# A Minibinder on an MPN Domain: Reading the Interface

Let's begin with the surface that the binder covers. Our target is an MPN domain-containing protein from an unclassified Chloroflexota bacterium, and the site has two parts: a helix lined with acidic side chains, and a group of loops rich in prolines and aromatic rings.

Here is the target: MLKIPANIYAEMLAHLGQDYPDEGCGLLGGREGIVSRHFPTTNVEPVDKYIRYLIDPKEQLAAEEALDEEDLELVAIYHSHTHTPAYPSPTDVRTAYYPDSFYVLVSLTDPANPVIHAYKIHKADPWGATGEITEEDLVIE

And here is the starting binder, 67 residues long: GETFEEAVERFSSLPKETAIDKILEFYRVKRARLILYGVKGMSEAEKKEVIREYLKKIRPALDYLSQ

Backbone model:
């Protein structure tokens, strides 16, 4: 189960809204599925940010270092879909390297009514193009 | 498996931006393999310490490749 504080969810939506209609992205830190830190990140996808995202690798490393110093975990990686449902694309699975984190999708297909879901993505080979997607319980409070 | 030092050497002949992307991807995959297939009996605290060591190795590699 993933638990996201309502104020952090509001920050996520604001960040994702600023990138709209491009995909936005960010990182959530905490412990035992309870989020307590938010790291909005830059989408550095070189080809088409409208349908793909790539978290700036330097920002992600810096966030992981900060979490380590605070004795926290990388609980979730999130991004938005602006024209498709809140479900991982084949590209999202191919680039999923964090089996211990939740992957959170926010669909802004209707920006007035965001849809959010959380998943775990398990790949037997981290370089693999396919994996098992499991929807996980999500609480926003 | 390939060490961080070996990976840095292999990527050092690539364009700077590509080398940075590749070494960070190498770190993520190495971390994932530890989580999925780490040494039998290794505690979560021990895994965290190994990941901390990976972070200690990759930061200097990133700085070097960024020059």
């Amino acid at each position: 189960m993933l638990k996201i504080p309502a104020n952090i969810y509001a920050e996520m939506l604001a960040h994702l809204g600023q990138d709209y209609p491009d995909e936005g992205c960010g990182l959530l830190g905490g412990r035992e599925g309870i989020v307590s830190r938010h790291f909005p990140t830059t989408n550095v996808e070189p080809v088409d940010k409208y349908i793909r995202y790539l978290i700036d690798p330097k920002e992600q490393l810096a966030a992981e270092e900060a979490l380590d110093e605070e004795d926290l975990e990388l609980v979730a990686i999130y991004h938005s879909h602006t024209h498709t449902p809140a479900y991982p694309s084949p590209t999202d699975v191919r680039t999923a390297y964090y089996p211990d984190s939740f992957y959170v999708l926010v669909s802004l297909t209707d920006p007035a009514n965001p849809v959010i879901h959380a998943y775990k993505i398990h790949k037997a080979d981290p370089w693999g193009a396919t994996g098992e997607i499991t929807e996980e319980d999500l609480v926003i409070e | 498996g390939e060490t961080f030092e070996e990976a840095v050497e292999r990527f050092s002949s690539l364009p700077k931006e590509t080398a940075i992307d590749k070494i960070l991807e190498f770190y993520r995959v190495k971390r994932a393999r530890l989580i999925l297939y780490g040494v039998k009996g290794m505690s979560e605290a021990e895994k965290k310490e190994v990941i901390r060591e990976y972070l200690k190795k990759i930061r200097p590699a990133l700085d070097y490749l960024s020059q």

The binder's second helix lies across the target loops that carry Tyr97, Tyr98, Pro99, Pro126 and Trp127. Its third helix follows the target helix, past Leu61, Glu65 and Asp68.

Each effect we discuss is computed from a predicted structure, and nothing is measured. We compare every mutant with the incumbent, the best design so far, from which it is made. Mutations are always in the binder.

## The proline loops and the neighbouring helix

We start with Ala32Ile. The alanine's methyl group rests against the target's Pro126, and isoleucine brings a larger, branched side chain.

The predicted effect is strongly negative. The mutant has no reliable bound arrangement, so we have no new contacts to inspect. A reasonable inference is that the helix sits too close to the loop to accommodate a branched residue.

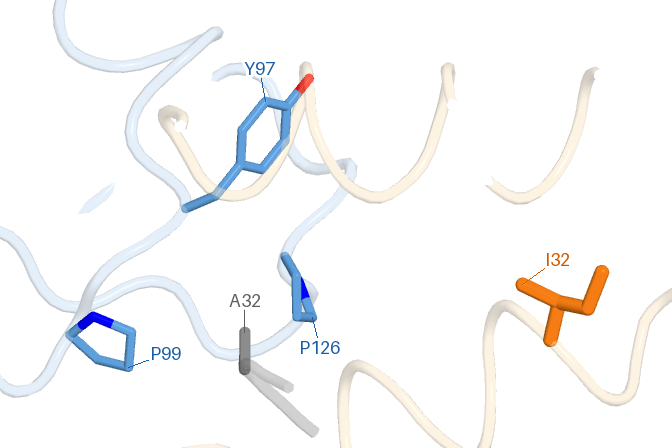
Ala32Ile, laid onto the incumbent's pose, with the old side chain gray, the new one orange, and target Tyr97, Pro99 and Pro126 blue. Here and below, any dashes link polar atoms that lie close in one sampled model; only those that persist from model to model count as bonds in the text.

Next comes Tyr27Phe. This tyrosine lies against the target's Glu64 and hydrogen-bonds to it. Phenylalanine keeps the ring and omits the hydroxyl.

The mutation is expected to reduce affinity sharply, and the binder can no longer be placed with confidence. Since only the hydroxyl differs, its bond to the target carboxylate probably helps hold the binder in position.

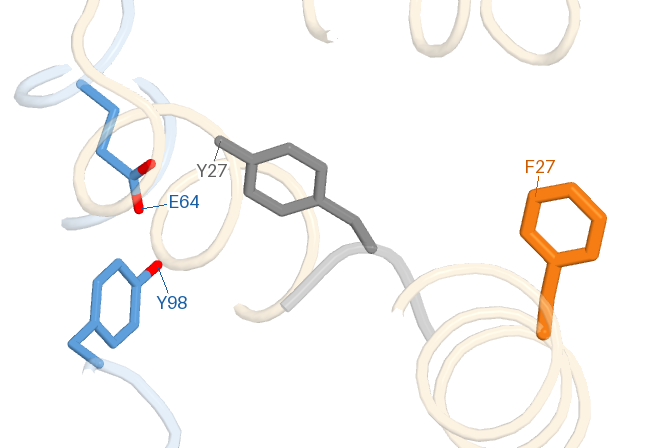
Tyr27Phe, superimposed on the incumbent's pose, with target Glu64 and Tyr98.

Now take Val29Phe with Ile58Phe. The valine nestles among the target's Tyr97, Pro126 and Trp127, while the isoleucine touches target Leu61.

Here the predicted effect is large and negative, and the binding geometry is uncertain. An aromatic ring may be too bulky at either site, but we cannot tell which matters. The starting design remains the incumbent.

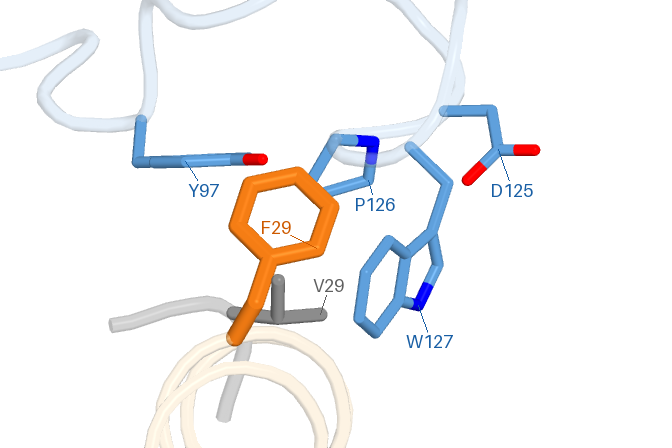
Val29Phe, overlaid on the incumbent's pose, with target Tyr97, Asp125, Pro126 and Trp127.

Our next mutant pairs Tyr37His with Ile58Leu. The tyrosine leans on the target's Ala124 and hydrogen-bonds to its backbone, and the isoleucine, again, meets target Leu61.

This pair is expected to enhance affinity greatly, and we carry both mutations forward. The histidine keeps the backbone bond, and the leucine stays on Leu61. Elsewhere, binder Leu24 gains contact with target Gln60, and binder Leu62 with target Pro57 and Lys58, while binder Leu55 leaves target Asp68. The binder seems to settle more snugly against the start of the target helix, though neither mutation can take the credit alone.

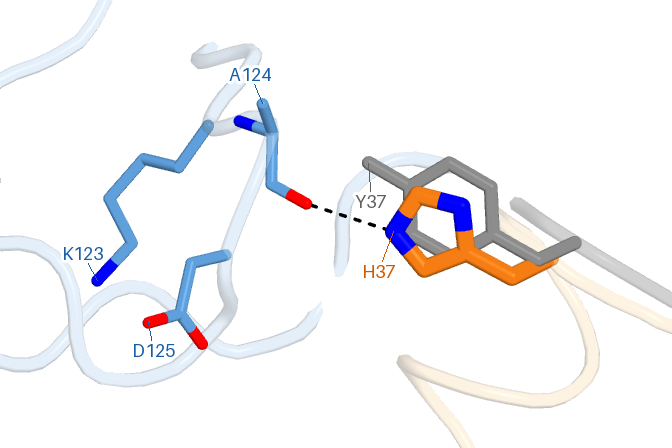
Tyr37His beside target Lys123, Ala124 and Asp125.

## The aromatic patch and the acidic face

Consider Glu25Met together with Arg59Tyr. The glutamate hydrogen-bonds to the target's Tyr97 and lies against both that ring and Trp127. The arginine touches target Leu61 and forms a salt bridge with Glu65.

Predicted affinity falls steeply, and no trustworthy pose emerges. Neither replacement is charged, so losing the salt bridge is one plausible cause, but the two changes are not separated.

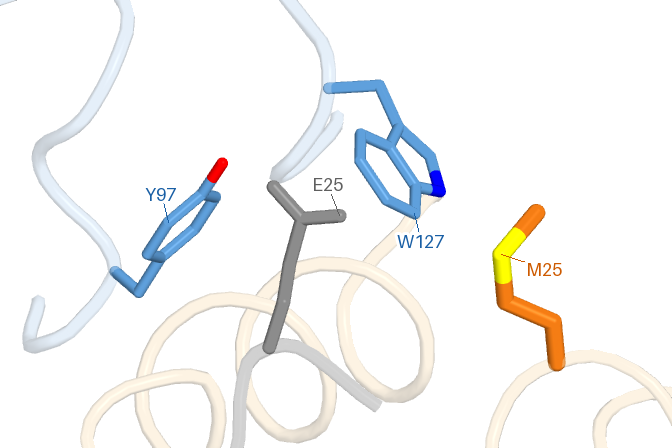
Glu25Met, placed on the incumbent's pose, with target Tyr97 and Trp127.

What about Ile20Tyr with Val29Leu? The isoleucine rests on the target's Pro57, and the valine sits among target Tyr97, Pro126 and Trp127.

The combination is expected to reduce affinity substantially. The tyrosine reaches target Pro57 and Lys58, and the leucine keeps the valine's partners. Yet the recently gained contacts of binder Leu24 and Leu62 disappear. Perhaps one of the larger side chains nudges the binder out of its seat.

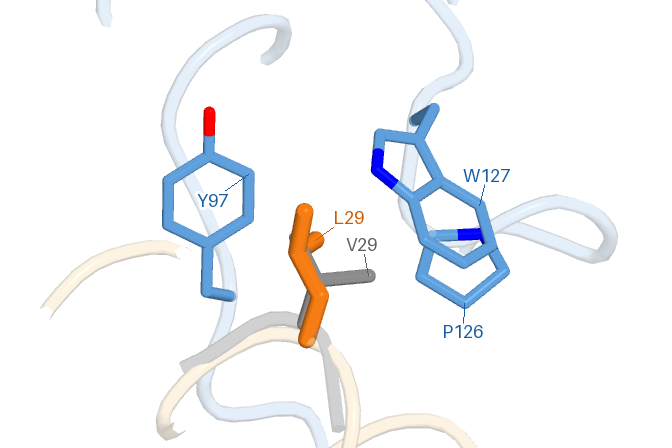
Val29Leu among target Tyr97, Pro126 and Trp127.

We move to the binder's third helix for Leu55Lys. In the incumbent, this leucine lies against the target's Glu64.

The predicted effect is positive, and this mutant becomes the incumbent. The lysine runs along target Leu61 and Glu64 and forms salt bridges with Glu64 and Asp68. Binder Arg52 also gains a bridge to target Asp71. Lysine likely suits the spot because its carbon chain supplies packing while its charged tip complements the surrounding acids.

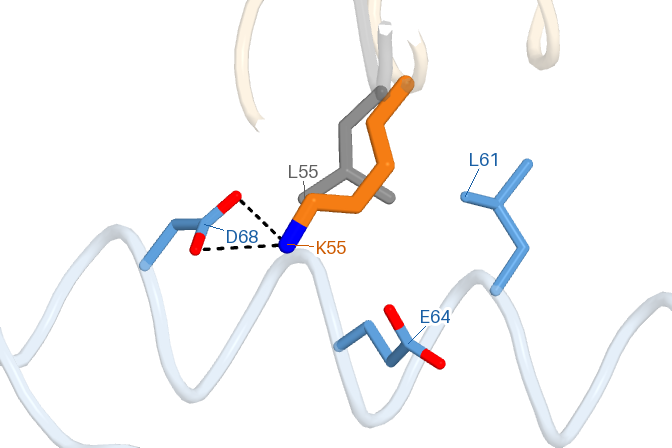
Leu55Lys facing target Leu61, Glu64 and Asp68.

## Along the binder's second helix

Asp21Ala shortens a side chain that only grazes the target's Leu54 and Pro57.

Predicted affinity is essentially unchanged, so the incumbent stays. Alanine brushes the same residues just as lightly, which suggests that the carboxylate contributes little here.

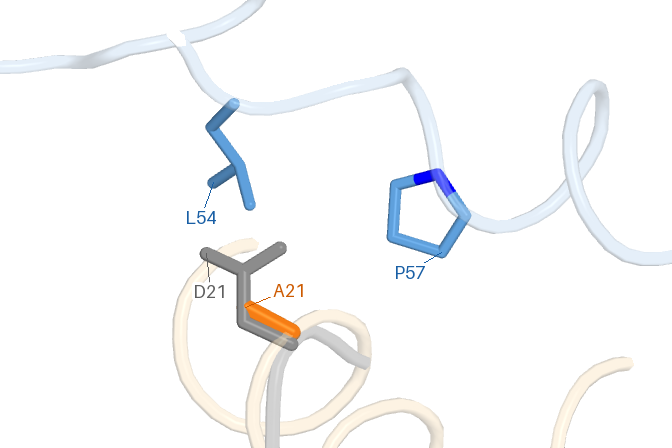
Asp21Ala near target Leu54 and Pro57.

Arg33Glu reverses the charge of a residue that leans on the target's Pro126.

This mutation is expected to reduce affinity. The glutamate still touches the proline, but binder Leu24 loses target Gln60, and binder Leu62 loses target Pro57. The local packing doesn't explain the result. One possibility is that a negative charge is unwelcome near the target's Asp125.

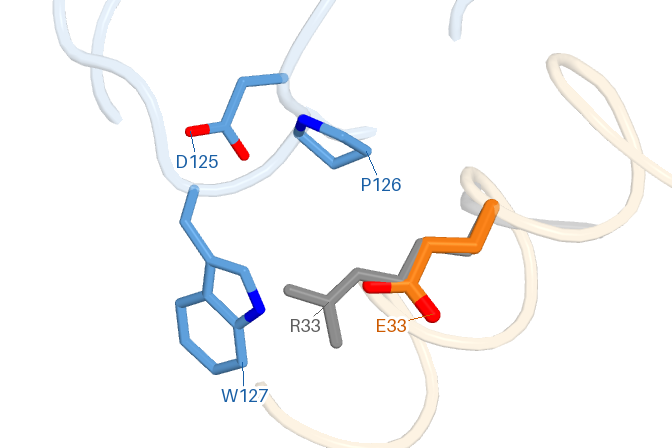
Arg33Glu alongside target Asp125, Pro126 and Trp127.

With Ala32Thr we return to the alanine on target Pro126, this time introducing a small branched side chain with a hydroxyl.

The predicted effect is negative. The threonine hydrogen-bonds to the backbone of target Tyr97 and touches Pro99 as well as Pro126. However, binder Leu24, Tyr27 and Arg33 lose their packing against target Gln60, Glu64 and Pro126, respectively. Taken with the isoleucine result, this suggests that extra volume here disturbs the wider fit, even when it makes new local contacts.

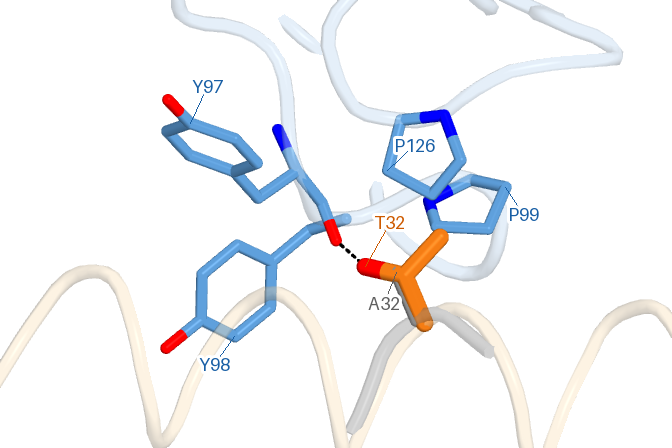
Ala32Thr with target Tyr97, Tyr98, Pro99 and Pro126.

## Around the paired tyrosines

Now we try Arg28Gln. The arginine lies across the target's Tyr97 and Tyr98 and hydrogen-bonds to its Gln60. Glutamine is shorter and uncharged, but still polar.

Affinity is expected to drop greatly, and the mutant finds no dependable placement. In this incumbent, the arginine's reach and hydrogen bond may be needed to steady the helix.

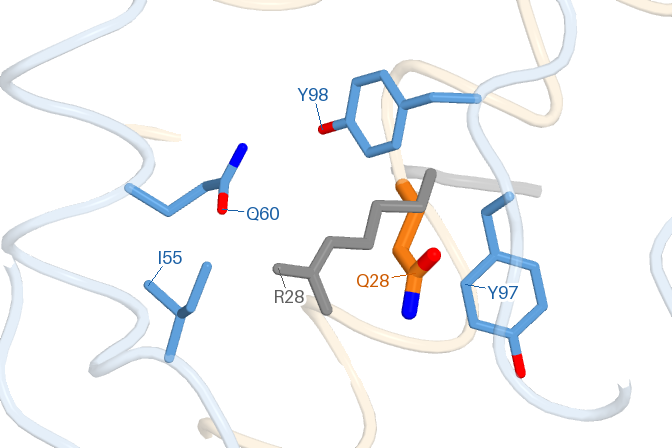
Arg28Gln, laid over the incumbent's pose, with target Ile55, Gln60, Tyr97 and Tyr98.

The next mutant combines Ile20Gln with that same Arg28Gln. The isoleucine contacts target Pro57, and the arginine has the partners we just saw.

Together they are expected to enhance affinity, and both enter the incumbent. Binder Gln20 keeps the proline contact and adds a hydrogen bond to target Lys58. Binder Gln28 lies on both target tyrosines and hydrogen-bonds to Tyr98. Only Ile20Gln distinguishes this mutant from the previous one, so it accounts for the reversal, perhaps by supplying an alternative anchor. We don't know what it would do with the arginine still present. Notice how much a mutation's outcome can depend on its company.

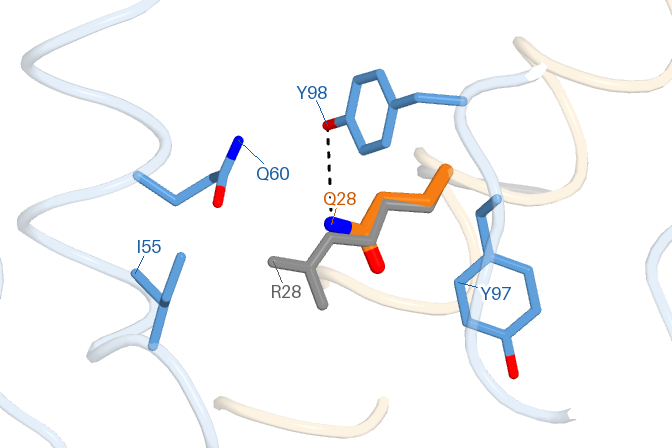
Arg28Gln in the double mutant, with target Ile55, Gln60, Tyr97 and Tyr98.

## The loops and the rim of the site

Next, Glu25Val accompanies Leu36Arg. The glutamate still bonds to target Tyr97 and contacts it and Trp127, while the leucine spans target Pro99 and Pro126.

The predicted effect is neutral, and neither mutation is kept. The valine touches both aromatic rings without the hydrogen bond. The arginine holds on to Pro99 and trades Pro126 for a hydrogen bond to target His122. Both changes may be tolerated, or a gain may offset a loss.

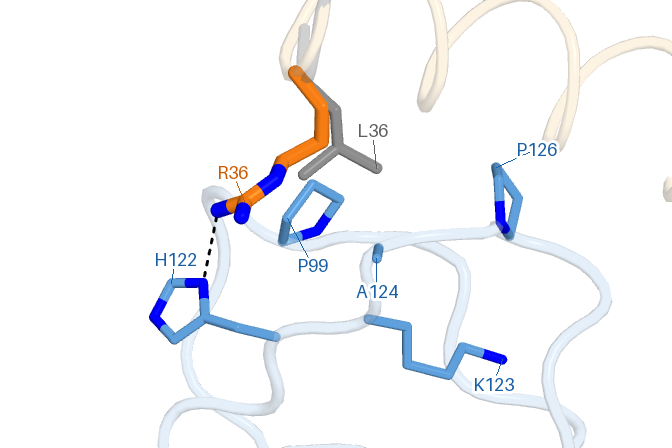
Leu36Arg with target Pro99, His122, Lys123, Ala124 and Pro126.

Now we change two arginines, with Arg31Ala and Arg52Lys. The first touches target Tyr98 and pairs with Asp100. The second forms salt bridges with target Asp68 and Asp71, and also rests on Asp68 and bonds to its backbone.

Expected affinity hardly moves, leaving the incumbent in place. The alanine has no consistent partner, the lysine merely touches Asp68, and binder Ile35 loses contact with target Asp100. Those losses don't explain an even outcome, unless these salt bridges add little, as often happens when water competes for the charges.

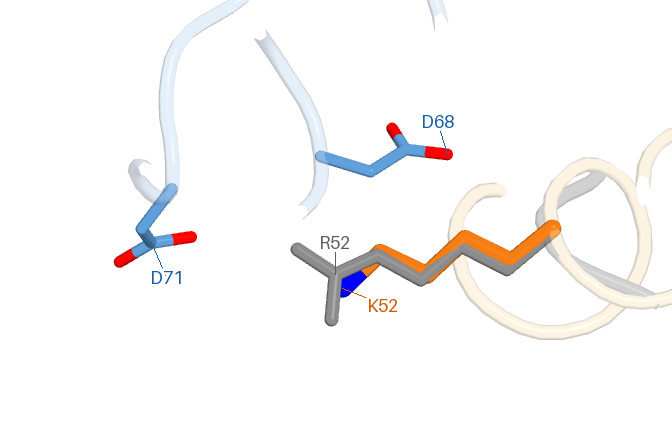
Arg52Lys opposite target Asp68 and Asp71.

Asp21Ile with Arg33Ile makes two charged positions hydrophobic. In this incumbent, the aspartate contacts target Leu54 and the arginine contacts target Pro126.

No appreciable change in affinity is predicted, and we keep the incumbent. Each isoleucine inherits its predecessor's partner, although binder Val29 loses Pro126. This hints that the earlier Arg33Glu result owes more to adding an acid than to removing the arginine.

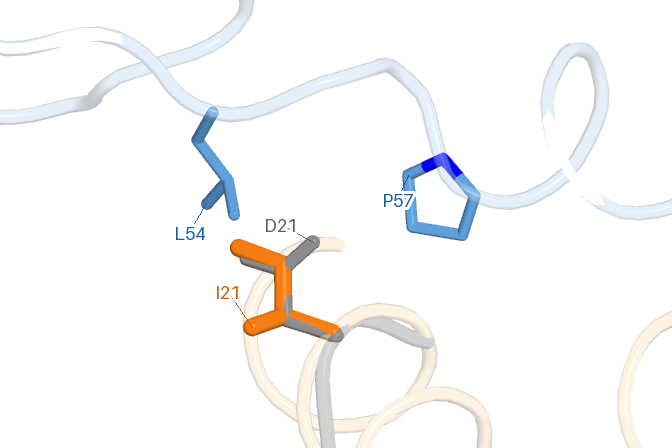
Asp21Ile next to target Leu54 and Pro57.

## The tyrosine and tryptophan surface

Here is Val29Lys with Leu58Tyr. The valine meets target Tyr97, Pro126 and Trp127, and the leucine meets target Leu61.

The predicted effect is heavily negative. The lysine keeps the aromatic partners but misses the proline, while the tyrosine remains on Leu61. Binder Lys48 gains packing against target Glu73, but binder Gln20, Glu25 and Arg33 slip off target Pro57, Trp127 and Pro126, respectively. Added bulk at either position, or a charge in a nonpolar niche, may displace the second helix.

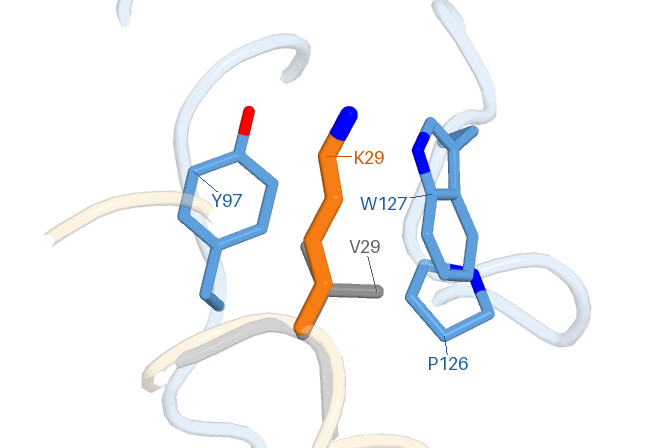
Val29Lys with target Tyr97, Pro126 and Trp127.

Then we have Glu25Val with Gln28Met. The glutamate contacts target Tyr97 and Trp127 and hydrogen-bonds to the former. The glutamine contacts target Tyr97 and Tyr98 and hydrogen-bonds to the latter.

Affinity is expected to stay about level, so the pair is not adopted. Valine and methionine preserve the ring contacts while giving up both hydrogen bonds. Apparently, covering these aromatic residues can be enough in this background.

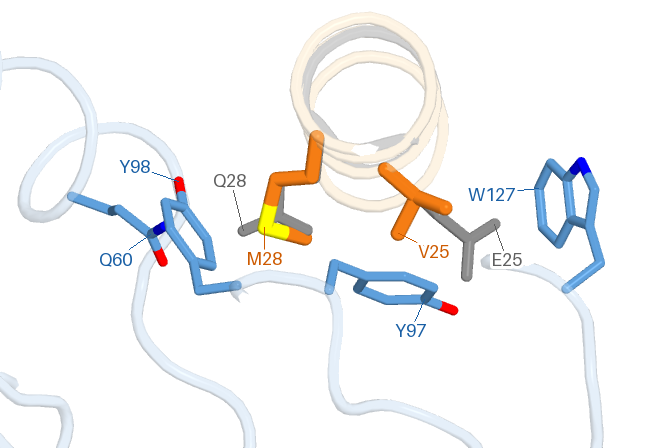
Gln28Met and Glu25Val with target Gln60, Tyr97, Tyr98 and Trp127.

## The whole interface

The best design overall carries Ile20Gln, Arg28Gln, Tyr37His, Leu55Lys and Ile58Leu. Its interface is modelled with confidence, and the combined mutations are expected to enhance affinity greatly over the start.

Its sequence is: GETFEEAVERFSSLPKETAQDKILEFYQVKRARLILHGVKGMSEAEKKEVIREYKKKLRPALDYLSQ

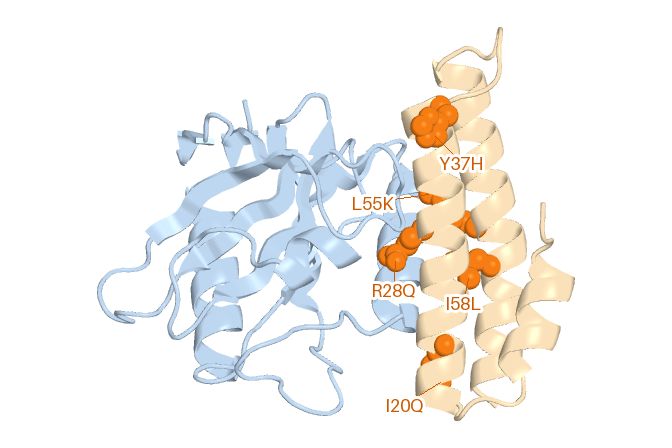
The final complex, with the target pale blue, the binder pale orange, and side chains that differ from the start as orange spheres.

So what does this target want? Along its acidic helix, the predictions favor a binder tyrosine at position 27 to hydrogen-bond to target Glu64, and a lysine at 55 to bridge target Glu64 and Asp68. They favor leucine at 58 against target Leu61 together with histidine at 37 on the backbone of target Ala124. They also favor glutamine at 20, bonding to target Lys58, as a partner for glutamine at 28 on the target's tyrosines.

Against the loops, the predictions favor compact, nonpolar side chains: alanine at binder position 32 and probably valine at 29, although that valine is never changed alone. Binder positions 21, 25, 31, 33, 36 and 52 look more permissive in the combinations tried.

The predictions argue against removing the hydroxyl at binder position 27, enlarging 32, placing glutamate at 33, or using glutamine at 28 without its partner at 20. Less certainly, because the mutations come in pairs, they disfavor larger residues at 29 and aromatic rings at 20, 58 and 59. Overall, they favor a binder that lies close against the proline loops and offers well-placed polar groups to the target helix.